# Fitting a nanobody to a Eubacterium carrier domain

The surface covered here is a mostly helical face of a carrier domain-containing protein from Eubacterium, where hydrophobic side chains lie among charged ones. The binder is a 121-residue nanobody. All structures and effects described come from computation, and none has been confirmed by experiment.

Target: MNERITQCVLGAHNRILAEKHIEKESSIDMEIRPRNGITSESIVTLLLDIEDELDIDLDEYLPEIRKCRTIGQLIEIVEMACKK

Starting nanobody: QVQLVESGGGLVQAGGSLRLSCAASGYRISKGILGWFRQAPGKEREGVAAMIDRLGETLYADSVKGRFTISRDKGKNTVYLQMDSLKPEDTATYYCAAGRGFSSPTGDTQWGQGTQVTVSS

Backbone model:
């Protein structure tokens, strides 16, 4: 996994966890679920933060992103978007 | 620059219906959250319904689920709130809002001027 992209995604998720007062740190194995701070609302924040930091557009990858179950899977999709 | 213009408020009897409109200019509905908040006198502003067009999802406050429906016109930057089975407790100023949050609006949230909805018993 690309280190810069990984830190970007984990950082964005950690900011959501902190905002929601969830005492966990993001990791590649962490599930994309409401108990980990990721809901229909906060996923928008997560994706926009990633797009802003990496200067990319994730719209063509949204179908794959909706199928992700873990942060690691999301990172892989973001890596694909960055290679274009 | 983002401009939000609400319309459709008014006085209605309990059990009645109203349809609110919000015309959004300068905002990319496809990227963010566009929705409705309300504030009754002496109460805090609360989220009512939001559209996350990018994800094909909608959000509703528990108090309005099954009674209110948010939708949009695909050819325009306009969102609608259909309010059915209205109750006196729905009385409030309704604000259109554009931003990145629904339950906790972000500091960059853009707000409309508001439209009054009054539901009489």
């Amino acid at each position: 996994m690309n280190e810069r992209i990984t830190q970007c995604v984990l950082g964005a998720h950690n900011r959501i966890l902190a905002e929601k007062h969830i005492e966990k740190e993001s990791s590649i194995d962490m599930e994309i679920r409401p108990r980990n701070g990721i809901t229909s609302e906060s996923i928008v924040t997560l994706l926009l933060d990633i797009e802003d930091e990496l200067d990319i557009d994730l719209d063509e990858y949204l179908p794959e992103i909706r199928k992700c179950r873990t942060i690691g899977q999301l990172i892989e999709i973001v890596e694909m978007a960055c290679k274009k | 620059q983002v401009q939000l213009v609400e319309s459709g408020g008014g006085l209605v009897q309990a059990g009645g219906s109203l349809r609110l409109s919000c015309a959004a200019s300068g905002y990319r509905i496809s990227k963010g959250i566009l929705g409705w908040f309300r504030q009754a006198p002496g109460k805090e502003r609360e989220g009512v319904a939001a559209m996350i067009d990018r994800l094909g999802e909608t959000l509703y406050a528990d108090s309005v689920k099954g009674r209110f429906t948010i939708s949009r016109d695909k050819g325009k930057n306009t969102v609608y709130l259909q309010m059915d089975s209205l109750k006196p407790e729905d009385t409030a100023t309704y604000y259109c809002a554009a931003g990145r949050g629904f339950s906790s609006p972000t500091g960059d949230t853009q707000w409309g001027q508001g439209t009054q909805v009054t539901v009489s018993s």

Numbering runs sequentially along each chain, not by an antibody scheme. Mutations are always in the nanobody, and each candidate is built on and compared with the working design, the best so far.

## G101→F

G101 lies in CDR3, and its contacts are unknown because the starting design has no reliable docked position. G101→F seems to enhance predicted affinity and is carried forward.

The complex now takes a definite shape, with F101 against target I16, E19, K20, E41 and S42. The ring probably supplies a nonpolar anchor against the isoleucine and the carbon stems of the charged residues.

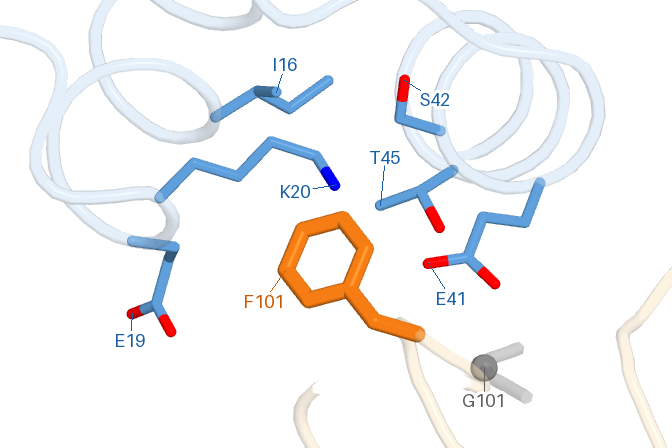
G101→F near target I16, E19, K20, E41 and S42; close-ups show old side chains in gray, new ones in orange and target residues in blue. Throughout, dashed lines are the polar contacts of just the one model drawn; the discussion ignores those that don't recur across predictions.

## I52→L and R54→L

In CDR2, I52 rests against target S40, E41 and V44, while R54 forms salt bridges with target E51 and D59. In predicted binding, the advantage goes to the working design.

The candidate docks unreliably. Losing the charge pairing is a plausible cause, though the altered branching at 52 may contribute.

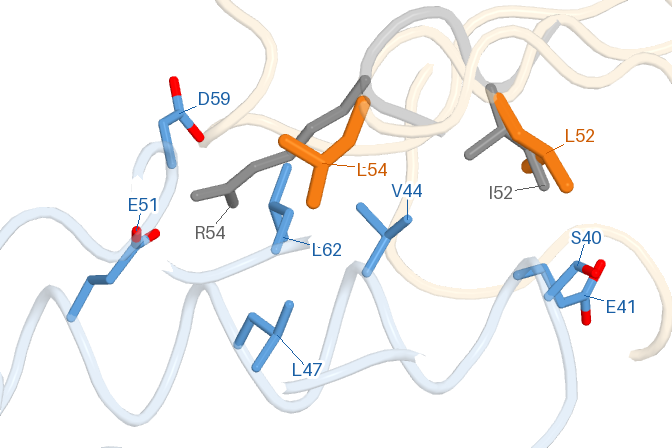
I52→L and R54→L, overlaid on the earlier pose, near target V44, E51 and D59.

## G32→L and R100→I

G32 in CDR1 grazes target V44 and L48. R100 in CDR3 lies against target T45, meets it in a backbone hydrogen bond and forms a salt bridge with target D49. For this candidate, predicted affinity declines sharply.

No dependable pose emerges. Isoleucine cannot pair with an aspartate, and leucine may crowd the space glycine leaves.

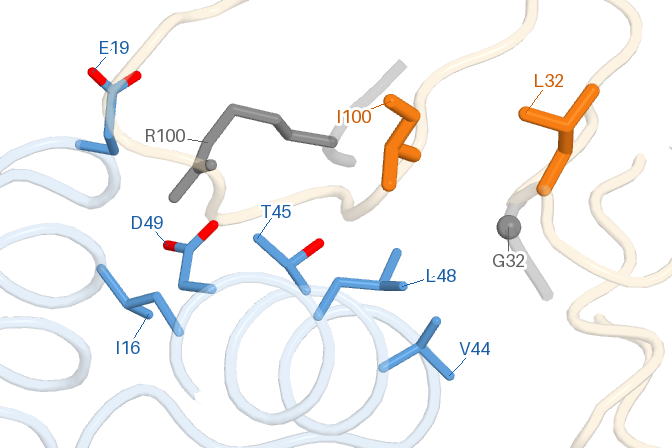
G32→L and R100→I, overlaid on the earlier pose, near target V44, T45, L48 and D49.

## L34→I and L55→M

L34 in CDR1 makes no consistent target contact, while L55 in CDR2 touches target S40 and V44. This candidate is a stronger predicted binder and becomes the working design.

I34 likewise has no steady contact. M55 settles against target I43, and nanobody I52 loses touch with target V44. Flexible methionine may suit this hydrophobic patch, but an indirect effect of I34 is also possible.

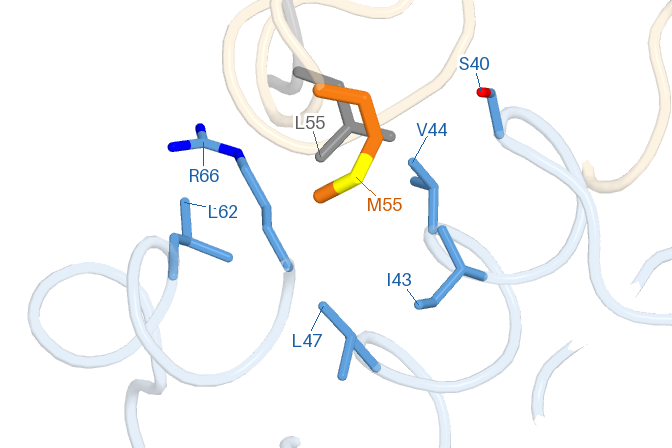
L55→M near target S40, I43 and V44.

## I52→E and R100→D

I52 now leans on target E41, and R100 still engages target T45 and D49. Computed binding places the candidate far below the working design.

Its position on the target is uncertain. Both mutations put an acid where the target already has one, so repulsion is a likely explanation.

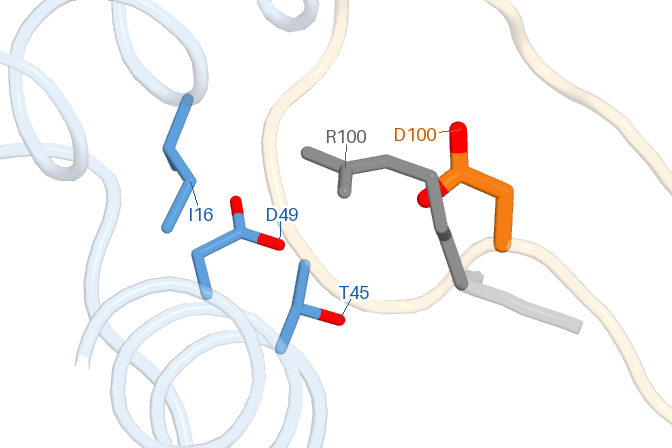
R100→D, overlaid on the earlier pose, near target I16, T45 and D49.

## R54→L

R54 pairs with target E51 and D59 and has a backbone hydrogen bond to target R66. R54→L seems to diminish predicted affinity greatly.

The pose becomes unreliable with this mutation alone, which implicates the arginine directly. Leucine presumably cannot replace a positive charge beside these acids.

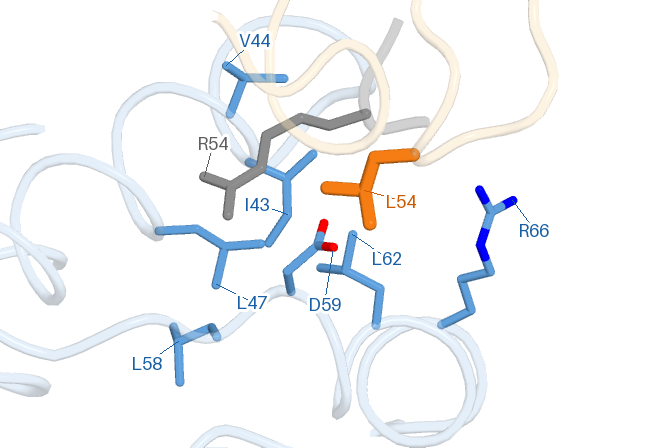
R54→L near target L47, D59, L62 and R66.

## K31→R and G99→V

K31 in CDR1 forms salt bridges with target E51, D57 and D59. G99 in CDR3 has no lasting contact. In modelled binding, a large advantage goes to the candidate, and both mutations are kept.

R31 holds the same salt bridges, and V99 only brushes target T45. Elsewhere, nanobody I52 regains target V44, R54 meets target L62, and R100 approaches the like-charged target R15. The new side chains' own contacts explain little, though valine may stiffen CDR3 in a useful shape.

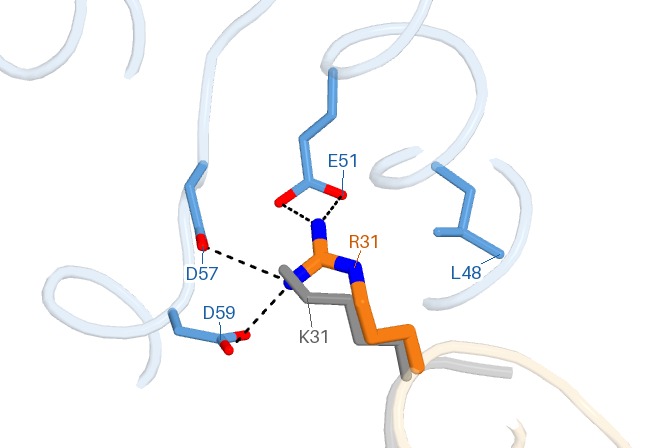
K31→R near target E51, D57 and D59.

## M55→L and F101→S

M55 covers target I43 and V44, and F101 lies against target I16, E19, K20 and S42. Predicted affinity falls steeply, so the working design stays.

The candidate finds no settled pose. Serine offers little of the ring's nonpolar surface, although the return to leucine at 55 may share the blame.

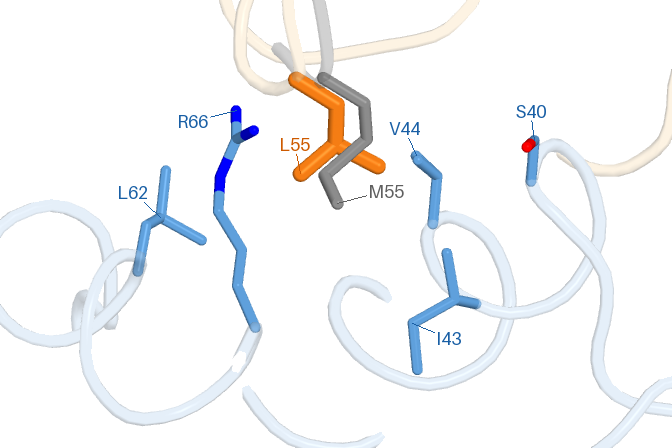
M55→L near target S40, I43 and V44.

## R54→N and R100→N

R54 pairs with target E51 and D59 and touches target L62. R100 lies along target R15, E19 and T45, with salt bridges to target E19 and D49 and a backbone hydrogen bond to T45. The candidate is expected to be a much weaker binder.

Docking is again uncertain. Asparagine is polar but short and neutral, so these sites probably need charge and reach.

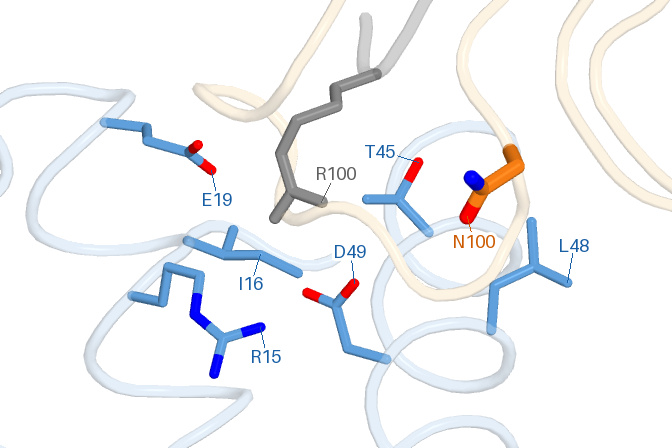
R100→N, overlaid on the earlier pose, near target R15, E19, T45 and D49.

## F102→Y and S103→A

In CDR3, F102 makes a backbone hydrogen bond to target E41, which S103 touches lightly. The prediction puts this candidate far below the working design.

It has no trustworthy pose. One hydroxyl is added and another removed, and the known contacts do not explain so large an effect.

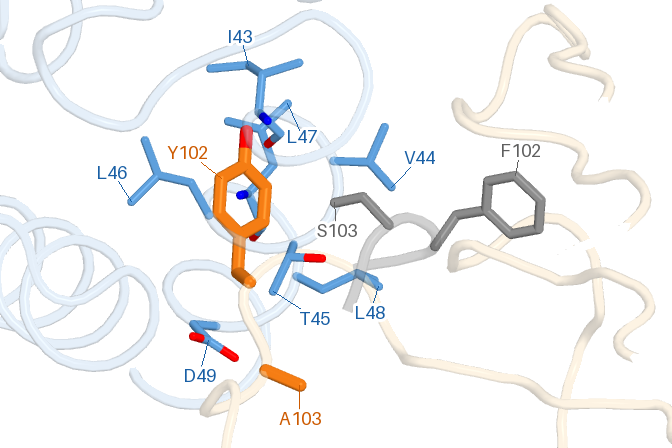
F102→Y and S103→A, overlaid on the earlier pose, near target V44, T45 and L48.

## M55→Y

M55 sits on target I43 and V44. M55→Y seems to diminish modelled affinity and is set aside.

Y55 keeps those partners and also reaches target L47, L62 and R66. Wider contact need not mean a better fit: the rigid, polar-tipped ring may adapt to this patch less well than methionine.

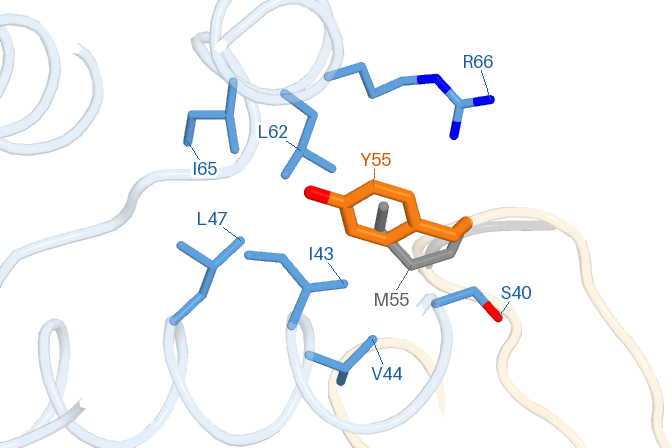
M55→Y near target I43, V44, L47, L62 and R66.

## R54→I and E57→R

R54 engages target E51, D59 and L62, while nanobody E57 in CDR2 hydrogen-bonds to target S40. Predicted binding favors the working design by a wide margin.

No convincing pose results. Removing the charge at 54 could be enough to explain this, so the effect of R57 remains unclear.

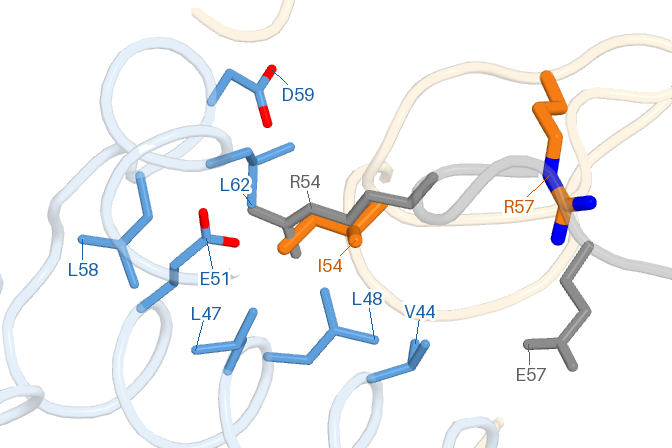
R54→I and E57→R near target L47, E51, D59 and L62.

## F102→G

F102 meets the target through its backbone hydrogen bond to E41. For F102→G, computed affinity drops sharply.

The pose is no longer well defined. Since glycine can also form backbone hydrogen bonds, the phenylalanine may serve to hold CDR3 in shape.

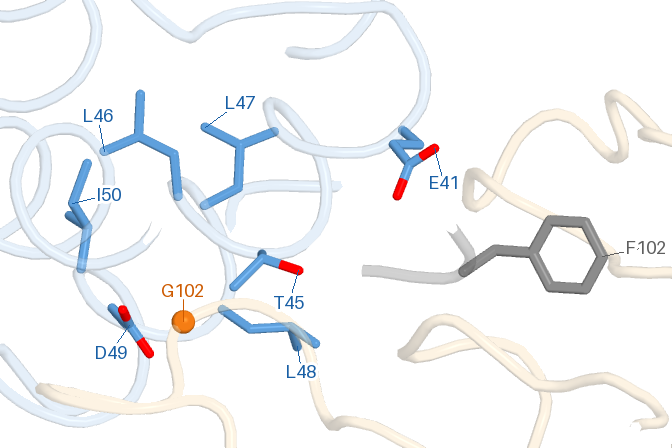
F102→G, overlaid on the earlier pose, near target E41, T45 and L48.

## F101→Y and F102→Y

F101 contacts target I16, E19, K20 and S42, and F102 hydrogen-bonds to target E41. The candidate is a far weaker predicted binder than the working design.

Adding a hydroxyl to each ring leaves no reliable complex. There may be little room for extra polar groups here, but either ring could be responsible.

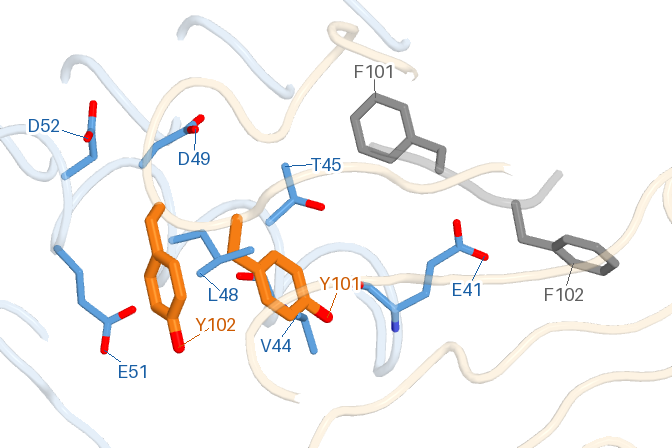
F101→Y and F102→Y, overlaid on the earlier pose, near target E41, V44, T45 and L48.

## F101→N and S103→M

F101 occupies its site by target I16 and K20, and S103 skims target E41. Modelled binding ranks the candidate far below the working design.

N101 and M103 only graze target E41. The nanobody's contacts also shift: R31 gives up target D57 and D59 and touches target L48, R28 takes over D57, and I52 trades target V44 for S40. Losing the ring may let the whole binder slip, though M103 could contribute.

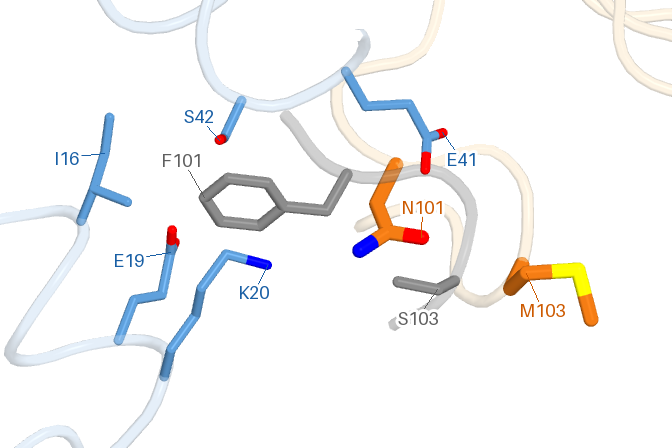
F101→N and S103→M near target I16, E19, K20, E41 and S42.

## R31→K

R31 forms salt bridges with target E51, D57 and D59. R31→K seems to leave predicted affinity intact, and the working design keeps arginine.

Lysine makes the same salt bridges, so either positive residue appears to serve. This points to G99→V as the main source of the earlier gain from K31→R with G99→V.

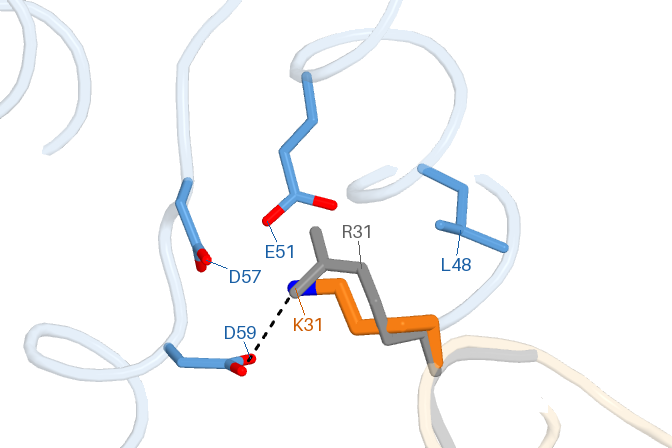
R31→K near target E51, D57 and D59.

## M55→L and F102→L

M55 lies over target I43 and V44, and F102 has its backbone bond to target E41. In computed binding, the working design holds a large advantage.

L55 touches target S40 and V44 but misses I43. L102 keeps the hydrogen bond and, along with F101, presses on target E41. Nanobody I33 loses target V44, and E57 loses target S40. Keeping the backbone bond is apparently not enough, and either mutation may disturb the fit.

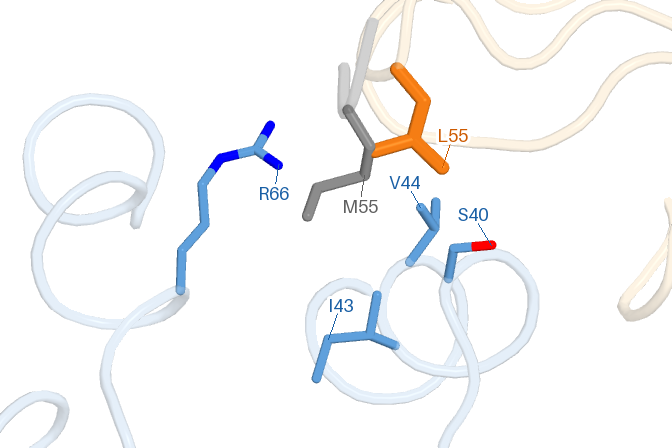
M55→L near target S40, I43 and V44.

## E57→F and F101→H

Nanobody E57 hydrogen-bonds to target S40, and F101 packs against target I16, E19, K20 and S42. Predicted affinity declines steeply for this candidate.

F57 rests on S40 without the hydrogen bond, and H101 exchanges broad packing for a hydrogen bond to E19. Nanobody R31 loses target D59, while R100 draws away from target R15 and stops packing on E19. Each mutation plausibly mismatches its site, one removing a polar partner and the other a nonpolar one.

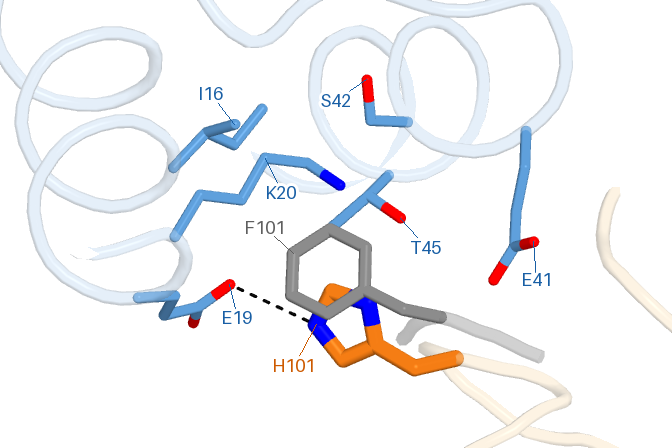
F101→H near target I16, E19, K20 and S42.

## What this target wants from a binder

The best design carries K31→R, L34→I, L55→M, G99→V and G101→F. It has a confidently modelled interface and far better predicted binding than the start.

Final nanobody: QVQLVESGGGLVQAGGSLRLSCAASGYRISRGIIGWFRQAPGKEREGVAAMIDRMGETLYADSVKGRFTISRDKGKNTVYLQMDSLKPEDTATYYCAAVRFFSSPTGDTQWGQGTQVTVSS

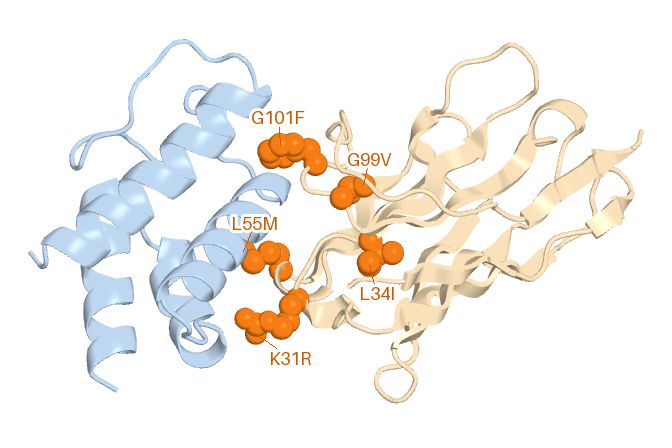
The whole final complex, with the target in pale blue, the nanobody in pale orange and side chains that differ from the start as orange spheres.

The predictions favor positive charges facing the target's acids: arginine or lysine at nanobody position 31 for target E51, D57 and D59, and arginine at 54 for target E51 and D59. They also favor arginine at 100 for target E19 and D49, although it is only ever replaced alongside another mutation.

For packing, they favor phenylalanine at 101 against target I16, E19, K20 and S42, and methionine at 55 on target I43 and V44. Nanobody I33 and I52 cover target E41 and V44, and E57 offers a hydrogen bond to target S40. V99 and F102 appear to matter despite little side-chain contact, perhaps by shaping CDR3.

The predictions argue against removing the charge at 54, placing tyrosine at 55 or reducing 102 to glycine. Less directly, since the evidence comes from paired mutations, they discourage acids opposite the target's acids, neutral residues at 100 and small or polar residues at 101.